Nanobody designs against a DUF2384 domain-containing protein

A helical tryptophan, with phenylalanines and tyrosines for company, marks this binding site on a DUF2384 domain-containing protein from Persicirhabdus sediminis. All structures here are modelled, and every gain or loss is a computed estimate with no experiment behind it.

Target: MSSATLQQGLAFTLVENIKQKLACTDQEMASALGISLSTYARLKRTPNSSISQISSEKIYRILSAINTAYQTFDSEEDAELWLKYPSAELAGIPAHILLHEPGTTKVIQELRKIQQGVFA

Starting nanobody: QVKLQESGGGLVQPGESLTLSCAVSVRVSFPQTLGWYRQAPGKQREMVASIKFYGKTDYLDSVKGRFTVSRDNTKNTVKLQMNSLKPEDTAIYYCNARFSLKRGSADYWGQGTQVTVSS

Backbone model:
Amino acid sequence: MSSATLQQGLAFTLVENIKQKLACTDQEMASALGISLSTYARLKRTPNSSISQISSEKIYRILSAINTAYQTFDSEEDAELWLKYPSAELAGIPAHILLHEPGTTKVIQELRKIQQGVFA
Amino acid sequence: QVKLQESGGGLVQPGESLTLSCAVSVRVSFPQTLGWYRQAPGKQREMVASIKFYGKTDYLDSVKGRFTVSRDNTKNTVKLQMNSLKPEDTAIYYCNARFSLKRGSADYWGQGTQVTVSS
């Protein structure tokens, strides 16, 4: 186990899976990762590409919100529907809002409220 | 708290139509199933029609082709169009909202509205 293993970033295929779940554009995902659209395009066409450690940390944060949605609703279909439908409480589409802080935190907090409000 | 209020019930002749409406007191911006149930005297409550947030419907076999459920997510309403009414449709009709979350489900019910089809 070398330090190179600890510095390895996430596979770009994970980023594309997340983009599809959120139904966002390459430009929106590139912005969320803190990279240019041209850098995003290069990663996309490069076999077995990986994103940086800094971009990986942003993906982990986004995944935390997506996983919270999966933990809230009975099915992944319902969770993804919620993420893509406009929310009055959040004043926007959760899938767009969660891409950047403080939006990620706000989406997670709203999901916690849904969990509590239905059973409280 | 989710509150549901039904309206549109009444007394009609066989073959006539009624529209039931249900107002949901809170705007709901997450997945749930809205539906209509009915209960005739001495019988168990039965599902008549349901409609998911994204529009998929399900119906009791005996009302298929006669009843249509619809929802308006912007107005937080669900409606039941009842055509070709028969005396056996006589019942109290209840609006229902079911929230199915990972931790379990919750049901909310309206007070009911009487539908009577004269024999």
């Amino acid at each position: 186990m070398s330090s190179a293993t600890l510095q390895q970033g996430l596979a770009f295929t994970l980023v594309e899976n997340i983009k599809q779940k959120l139904a966002c554009t390459d430009q929106e995902m590139a912005s969320a990762l803190g990279i240019s659209l041209s850098t995003y395009a290069r990663l996309k066409r490069t076999p077995n590409s990986s994103i940086s450690q800094i971009s990986s940390e942003k993906i982990y944060r986004i995944l935390s919100a997506i996983n919270t949605a999966y933990q809230t609703f009975d099915s992944e279909e319902d969770a993804e529907l919620w993420l893509k439908y406009p929310s009055a409480e959040l004043a926007g589409i959760p899938a767009h809002i969660l891409l950047h802080e403080p939006g990620t935190t706000k989406v997670i907090q709203e999901l916690r409220k849904i969990q509590q409000g239905v059973f409280a | 708290q989710v509150k549901l209020q039904e309206s549109g019930g009444g007394l009609v002749q066989p073959g006539e139509s009624l529209t039931l409406s249900c107002a949901v007191s809170v705007r709901v911006s997450f997945p749930q199933t809205l539906g209509w149930y009915r209960q005739a005297p001495g019988k168990q409550r039965e599902m008549v029609a349901s409609i998911k947030f994204y529009g998929k419907t399900d119906y009791l076999d005996s009302v298929k082709g006669r009843f249509t459920v619809s929802r308006d997510n912007t107005k937080n309403t669900v409606k039941l169009q009842m055509n070709s009414l028969k005396p056996e449709d006589t019942a109290i009709y209840y609006c229902n909202a079911r929230f199915s979350l990972k931790r379990g489900s919750a049901d909310y019910w309206g007070q009911g509205t009487q539908v009577t089809v004269s024999s």

Numbering runs sequentially along each chain and follows no antibody scheme. Mutations are always in the nanobody. The baseline is the best design so far, initially the starting sequence.

Design 1. P to R at position 31, in CDR1, replaces a proline resting against target W82. The result is a large predicted loss, and the baseline stays. The nanobody cannot be placed reliably. A compact, rigid ring probably suits this aromatic surface better than a long charged chain.

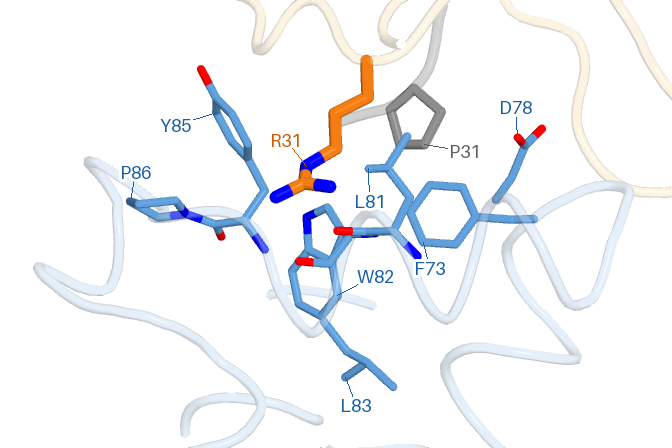
P to R at position 31, overlaid on the earlier pose near target F73, L81 and W82, with the old side chain gray, the new one orange and target residues blue. Here and below, any dashes link polar atoms that lie close in one sampled model; some don't hold up in repeat predictions, and the text doesn't count them.

Design 2. G to D at position 55 in CDR2 comes with R to S at position 103 in CDR3. The glycine has no lasting contact, and the arginine lies against target F119. A large predicted gain makes this the baseline. D55 touches and hydrogen-bonds to target Y85, while S103 has no regular partner. The nanobody repositions, R27 forming a salt bridge with target E89 and F30 trading target W82 for K113. The added polar contacts may help, but neither mutation can be credited alone.

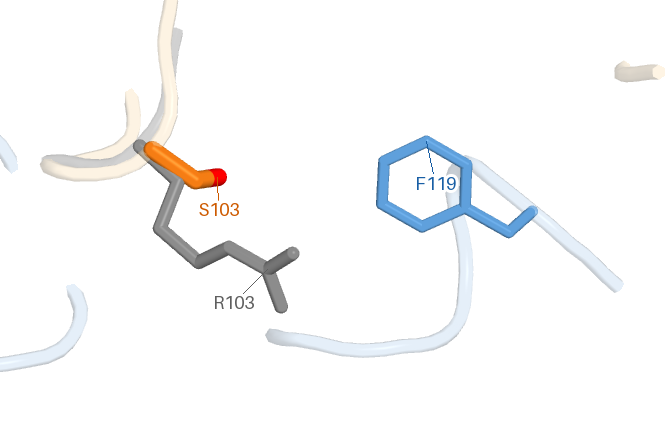
R to S at position 103, beside target F119.

Design 3. S to R at position 29 replaces a CDR1 serine hydrogen-bonded to target E89. A predicted loss follows, so design 2 stands. R29 pairs with target E110 but lies against the like-charged K113, and R27 loses its bridge to E89. The new ion pair apparently does not repay those costs.

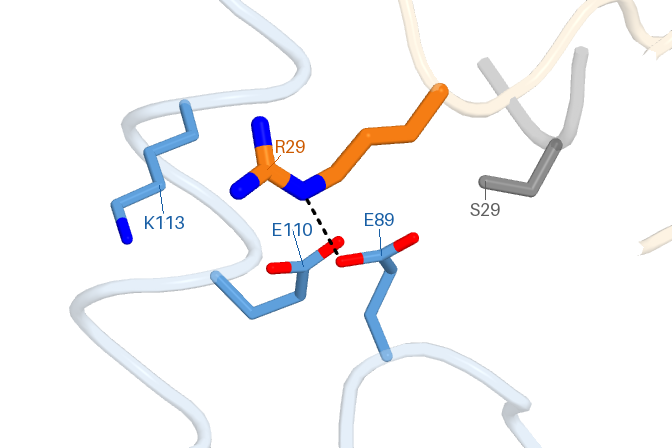
S to R at position 29, with target E89, E110 and K113.

Design 4. F to Y at position 99 adds a hydroxyl to a CDR3 ring touching target V118. The prediction is essentially unchanged, and the baseline keeps phenylalanine. Y99 retains V118 and also reaches target G117. The shared ring seems to supply what matters.

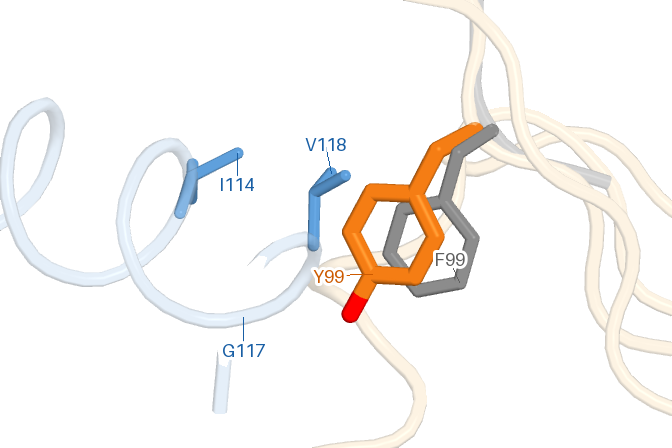
F to Y at position 99, with target I114, G117 and V118.

Design 5. K to E at position 102 is paired with Y to A at position 108, both in CDR3. The lysine lies along target Q71 and T72, bonding backbone to backbone with T72, while the tyrosine only grazes target V118. The pair brings a large predicted loss and is dropped. No dependable binding arrangement emerges. Charge reversal near the acidic target D74 could be responsible, as could removing the ring.

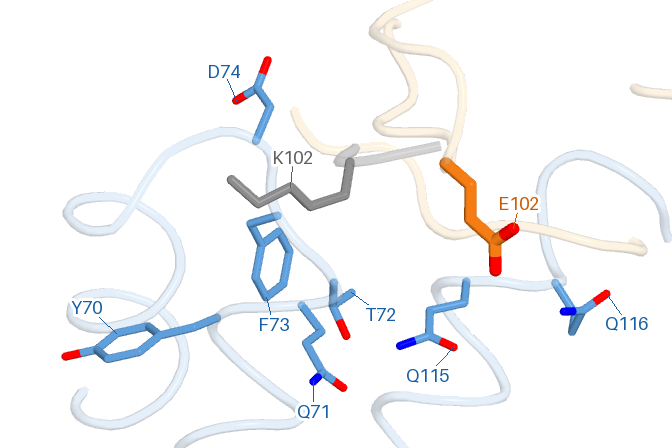
K to E at position 102, overlaid on the earlier pose near target Q71, T72 and D74.

Design 6. Y to T at position 54 shortens a CDR2 side chain lying against target L81 and Y85. The predicted loss is large, and tyrosine stays. T54 keeps only L81, and the nanobody moves, parting F53 from target D78. Threonine is probably too small to span the patch that the ring covers.

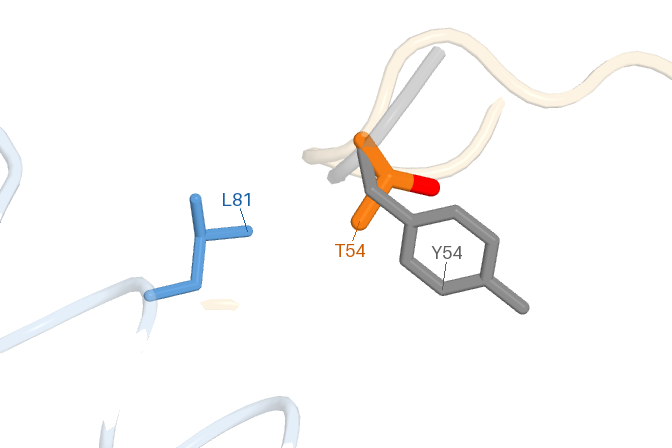
Y to T at position 54, with the old binder overlaid on the new pose beside target L81.

Design 7. Y to R at position 54 accompanies L to N at position 101. The tyrosine covers target L81 and Y85, and the CDR3 leucine nestles against target T72, F73 and I114. This gives a large predicted loss and is set aside. The complex is too uncertain to read contacts from. Both mutations bring polar groups to largely hydrophobic surfaces, so either could be the cause.

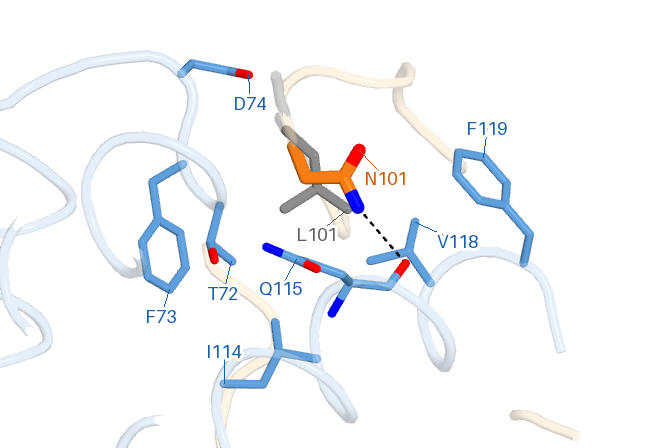
L to N at position 101, near target T72, F73 and I114.

Design 8. D to P at position 55 is combined with K to R at position 102. The aspartate hydrogen-bonds to target Y85, and the lysine runs along target Q71 and T72. With a large predicted loss, neither is kept. P55 has no lasting contact. R102 preserves the backbone bond to T72 and adds one to the backbone of target Y70, but the nanobody moves and CDR1 releases target E89. The lost Y85 and E89 bonds may contribute, though the mutations' effects cannot be separated.

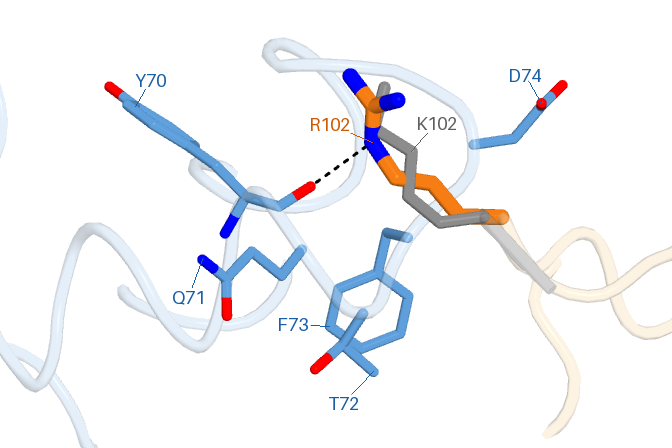
K to R at position 102, with target Y70, Q71 and T72.

Design 9. R to N at position 27 and S to T at position 29 alter the residues that hold target E89 by a salt bridge and a hydrogen bond. The outcome is a predicted loss, leaving the baseline in place. In an altered orientation, N27 finds no partner and T29 meets target I114. Giving up E89 is a plausible cause.

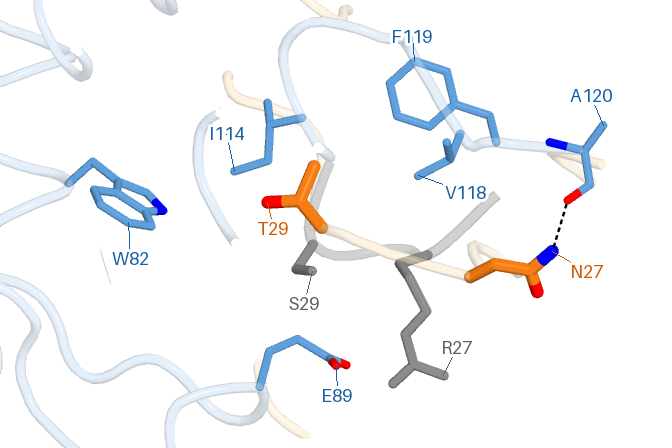
R to N at position 27 and S to T at position 29, with target E89 and I114.

Design 10. S to G at position 100 comes with K to H at position 102. The old residues make backbone-to-backbone hydrogen bonds with target D74 and T72, respectively. A large predicted loss rules the pair out. Both bonds survive, although the nanobody resettles, and the local contacts do not explain the result. Glycine's flexibility or the loss of lysine's charge might matter.

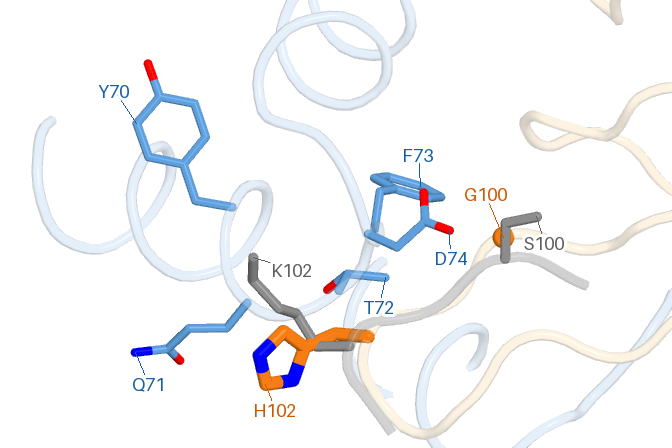
S to G at position 100 and K to H at position 102, along target Y70 to D74.

Design 11. R to Y at position 27 replaces the arginine paired with target E89. The model returns a large predicted loss, and arginine stays. Y27 makes no sustained contact, S29 also loses E89, and F30 leaves target K113. Together with design 9, this suggests that the salt bridge steadies CDR1.

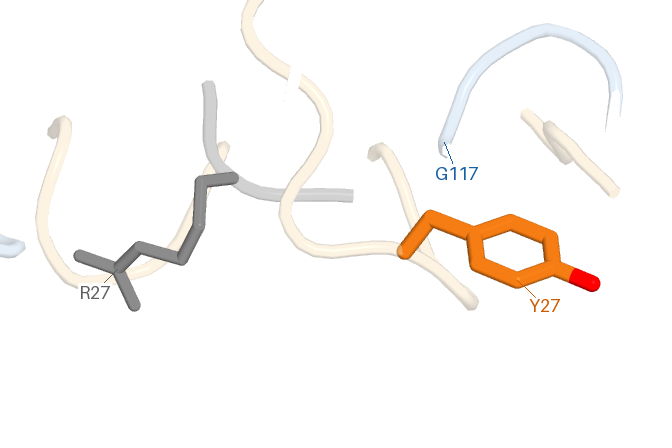
R to Y at position 27, with the old binder overlaid on the new pose and target G117 drawn.

Design 12. L to K at position 101 changes the leucine tucked against target T72, F73 and I114. It is a large predicted loss, so design 2 remains the baseline. No reliable complex forms in the model. Consistent with design 7, this hydrophobic spot seems to reject polar or charged groups.

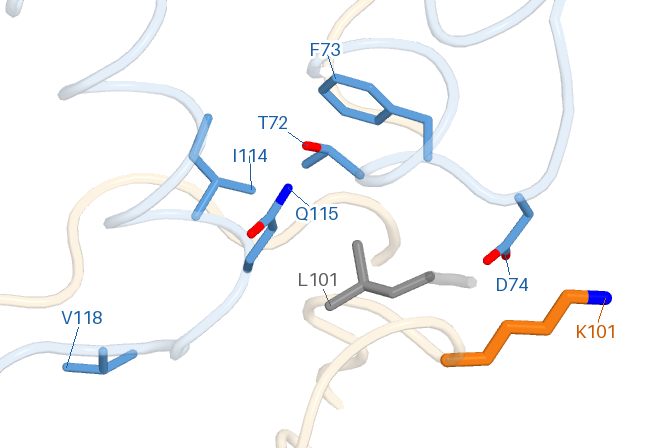
L to K at position 101, near target T72, F73 and I114.

Design 13. G to V at position 104 adds a side chain where CDR3 has no regular target contact. A predicted gain makes this the new baseline. V104 meets target V118, and S100 settles against target D74. Valine likely buries more hydrophobic surface and may also stiffen the loop.

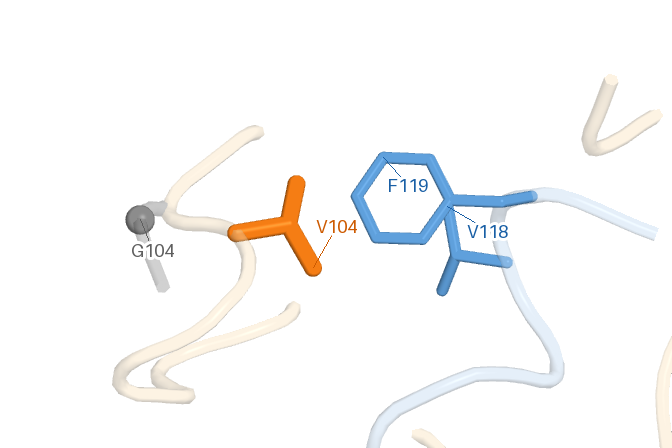
G to V at position 104, with target V118 and F119.

Design 14. K to Y at position 102 replaces a lysine that now lies along target Q71 to F73 and hydrogen-bonds to the backbone of T72, F73 and D74. The predicted loss is large, and lysine is retained. The nanobody's placement becomes uncertain. Since designs carrying E, R or H here also lose, albeit alongside other mutations, lysine's slender shape and terminal amine may both matter.

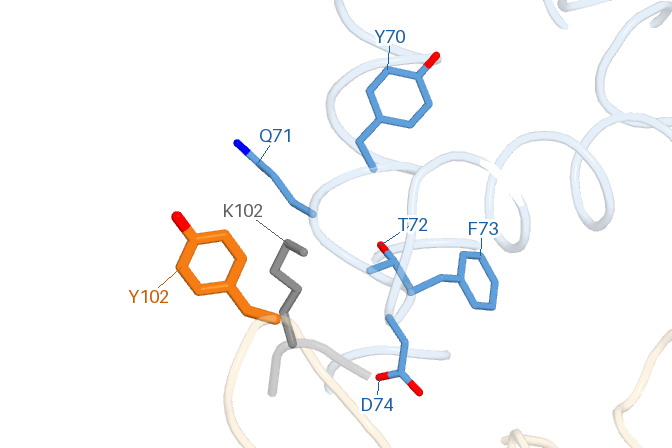
K to Y at position 102, beside target Y70 to D74.

Design 15. F to V at position 30 shrinks a CDR1 residue lying across target K113, I114 and G117. This produces a large predicted loss and is not carried forward. V30 merely brushes target V118, and a new salt bridge from R27 to target E110 does not compensate. Valine probably lacks the reach to cover this helix face.

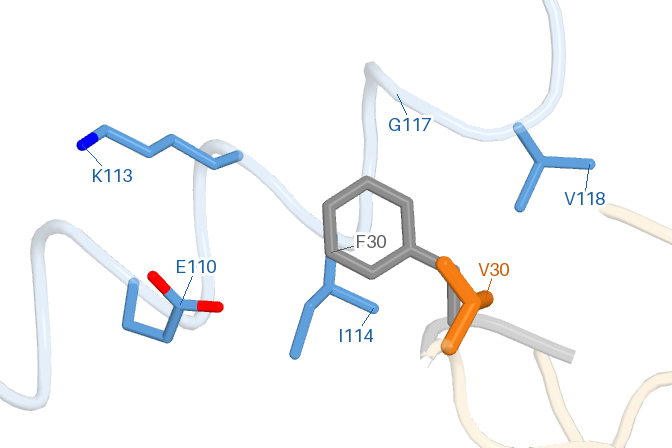
F to V at position 30, with target K113, I114, G117 and V118.

Design 16. S to G at position 103 changes a serine that, in the current baseline, hydrogen-bonds to the backbone of target Q115. A large predicted loss leaves design 13 ahead. G103 makes no lasting contact, and K102 loses its close fit against target T72. The missing bond and a looser loop are both plausible reasons.

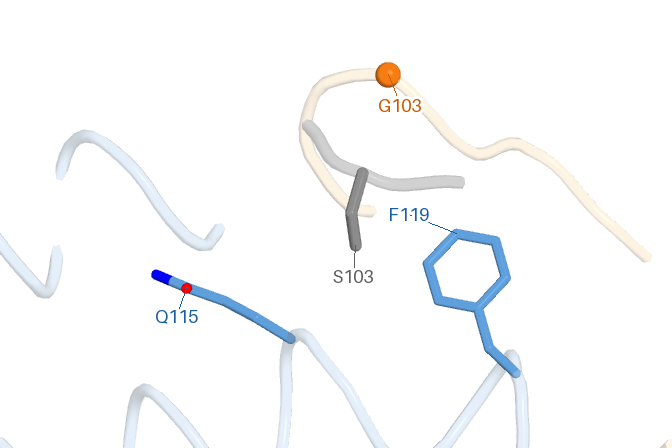
S to G at position 103, with target Q115 and F119.

Design 17. S to R at position 100 replaces a serine that touches target D74 and bonds to it backbone to backbone. The result is a predicted gain, and arginine is adopted. R100 keeps the backbone bond, and the nanobody's framework N73 reaches target A88. Positive charge near D74 may help, but no salt bridge appears, so the contacts leave the gain largely unexplained.

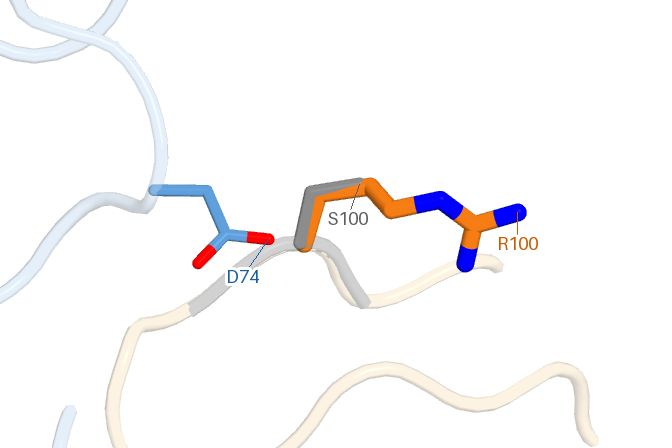
S to R at position 100, beside target D74.

Design 17 is the best overall, with a confidently modelled interface and a large predicted gain over the start. It carries G to D at position 55, S to R at position 100, R to S at position 103 and G to V at position 104.

Final nanobody: QVKLQESGGGLVQPGESLTLSCAVSVRVSFPQTLGWYRQAPGKQREMVASIKFYDKTDYLDSVKGRFTVSRDNTKNTVKLQMNSLKPEDTAIYYCNARFRLKSVSADYWGQGTQVTVSS

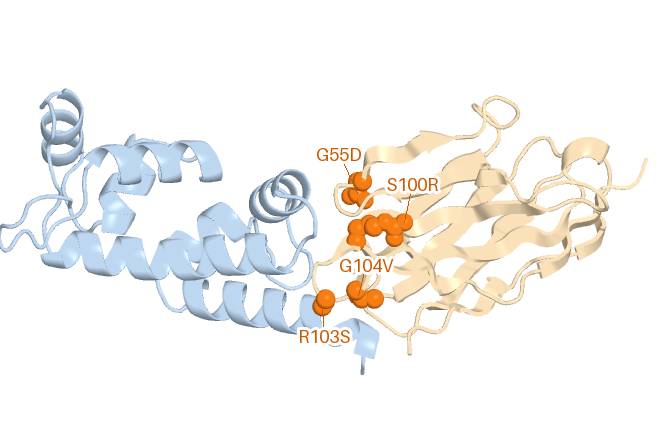
The final complex, with the target pale blue, the nanobody pale orange and side chains that differ from the start as orange spheres.

The predictions favor hydrophobic coverage held in place by specific polar bonds. In CDR3, that means leucine at position 101 against target F73 and I114, lysine at 102 along the T72 to D74 backbone, and serine at 103 bonding to the Q115 backbone. Valine at 104 and either phenylalanine or tyrosine at 99 cover target V118, while arginine is preferred to serine at 100.

In CDR1, they favor a large ring at 30 across target K113 to G117, with arginine at 27 and serine at 29 holding target E89. In CDR2, tyrosine at 54 covers target L81 and Y85. Aspartate at 55 also engages Y85, though its contribution is never isolated.

The modelled results argue against shrinking the rings at 30 and 54, placing charge at 101, putting arginine at 29 or 31, putting glycine at 103, or replacing R27 or K102, even when a substitution offers new contacts.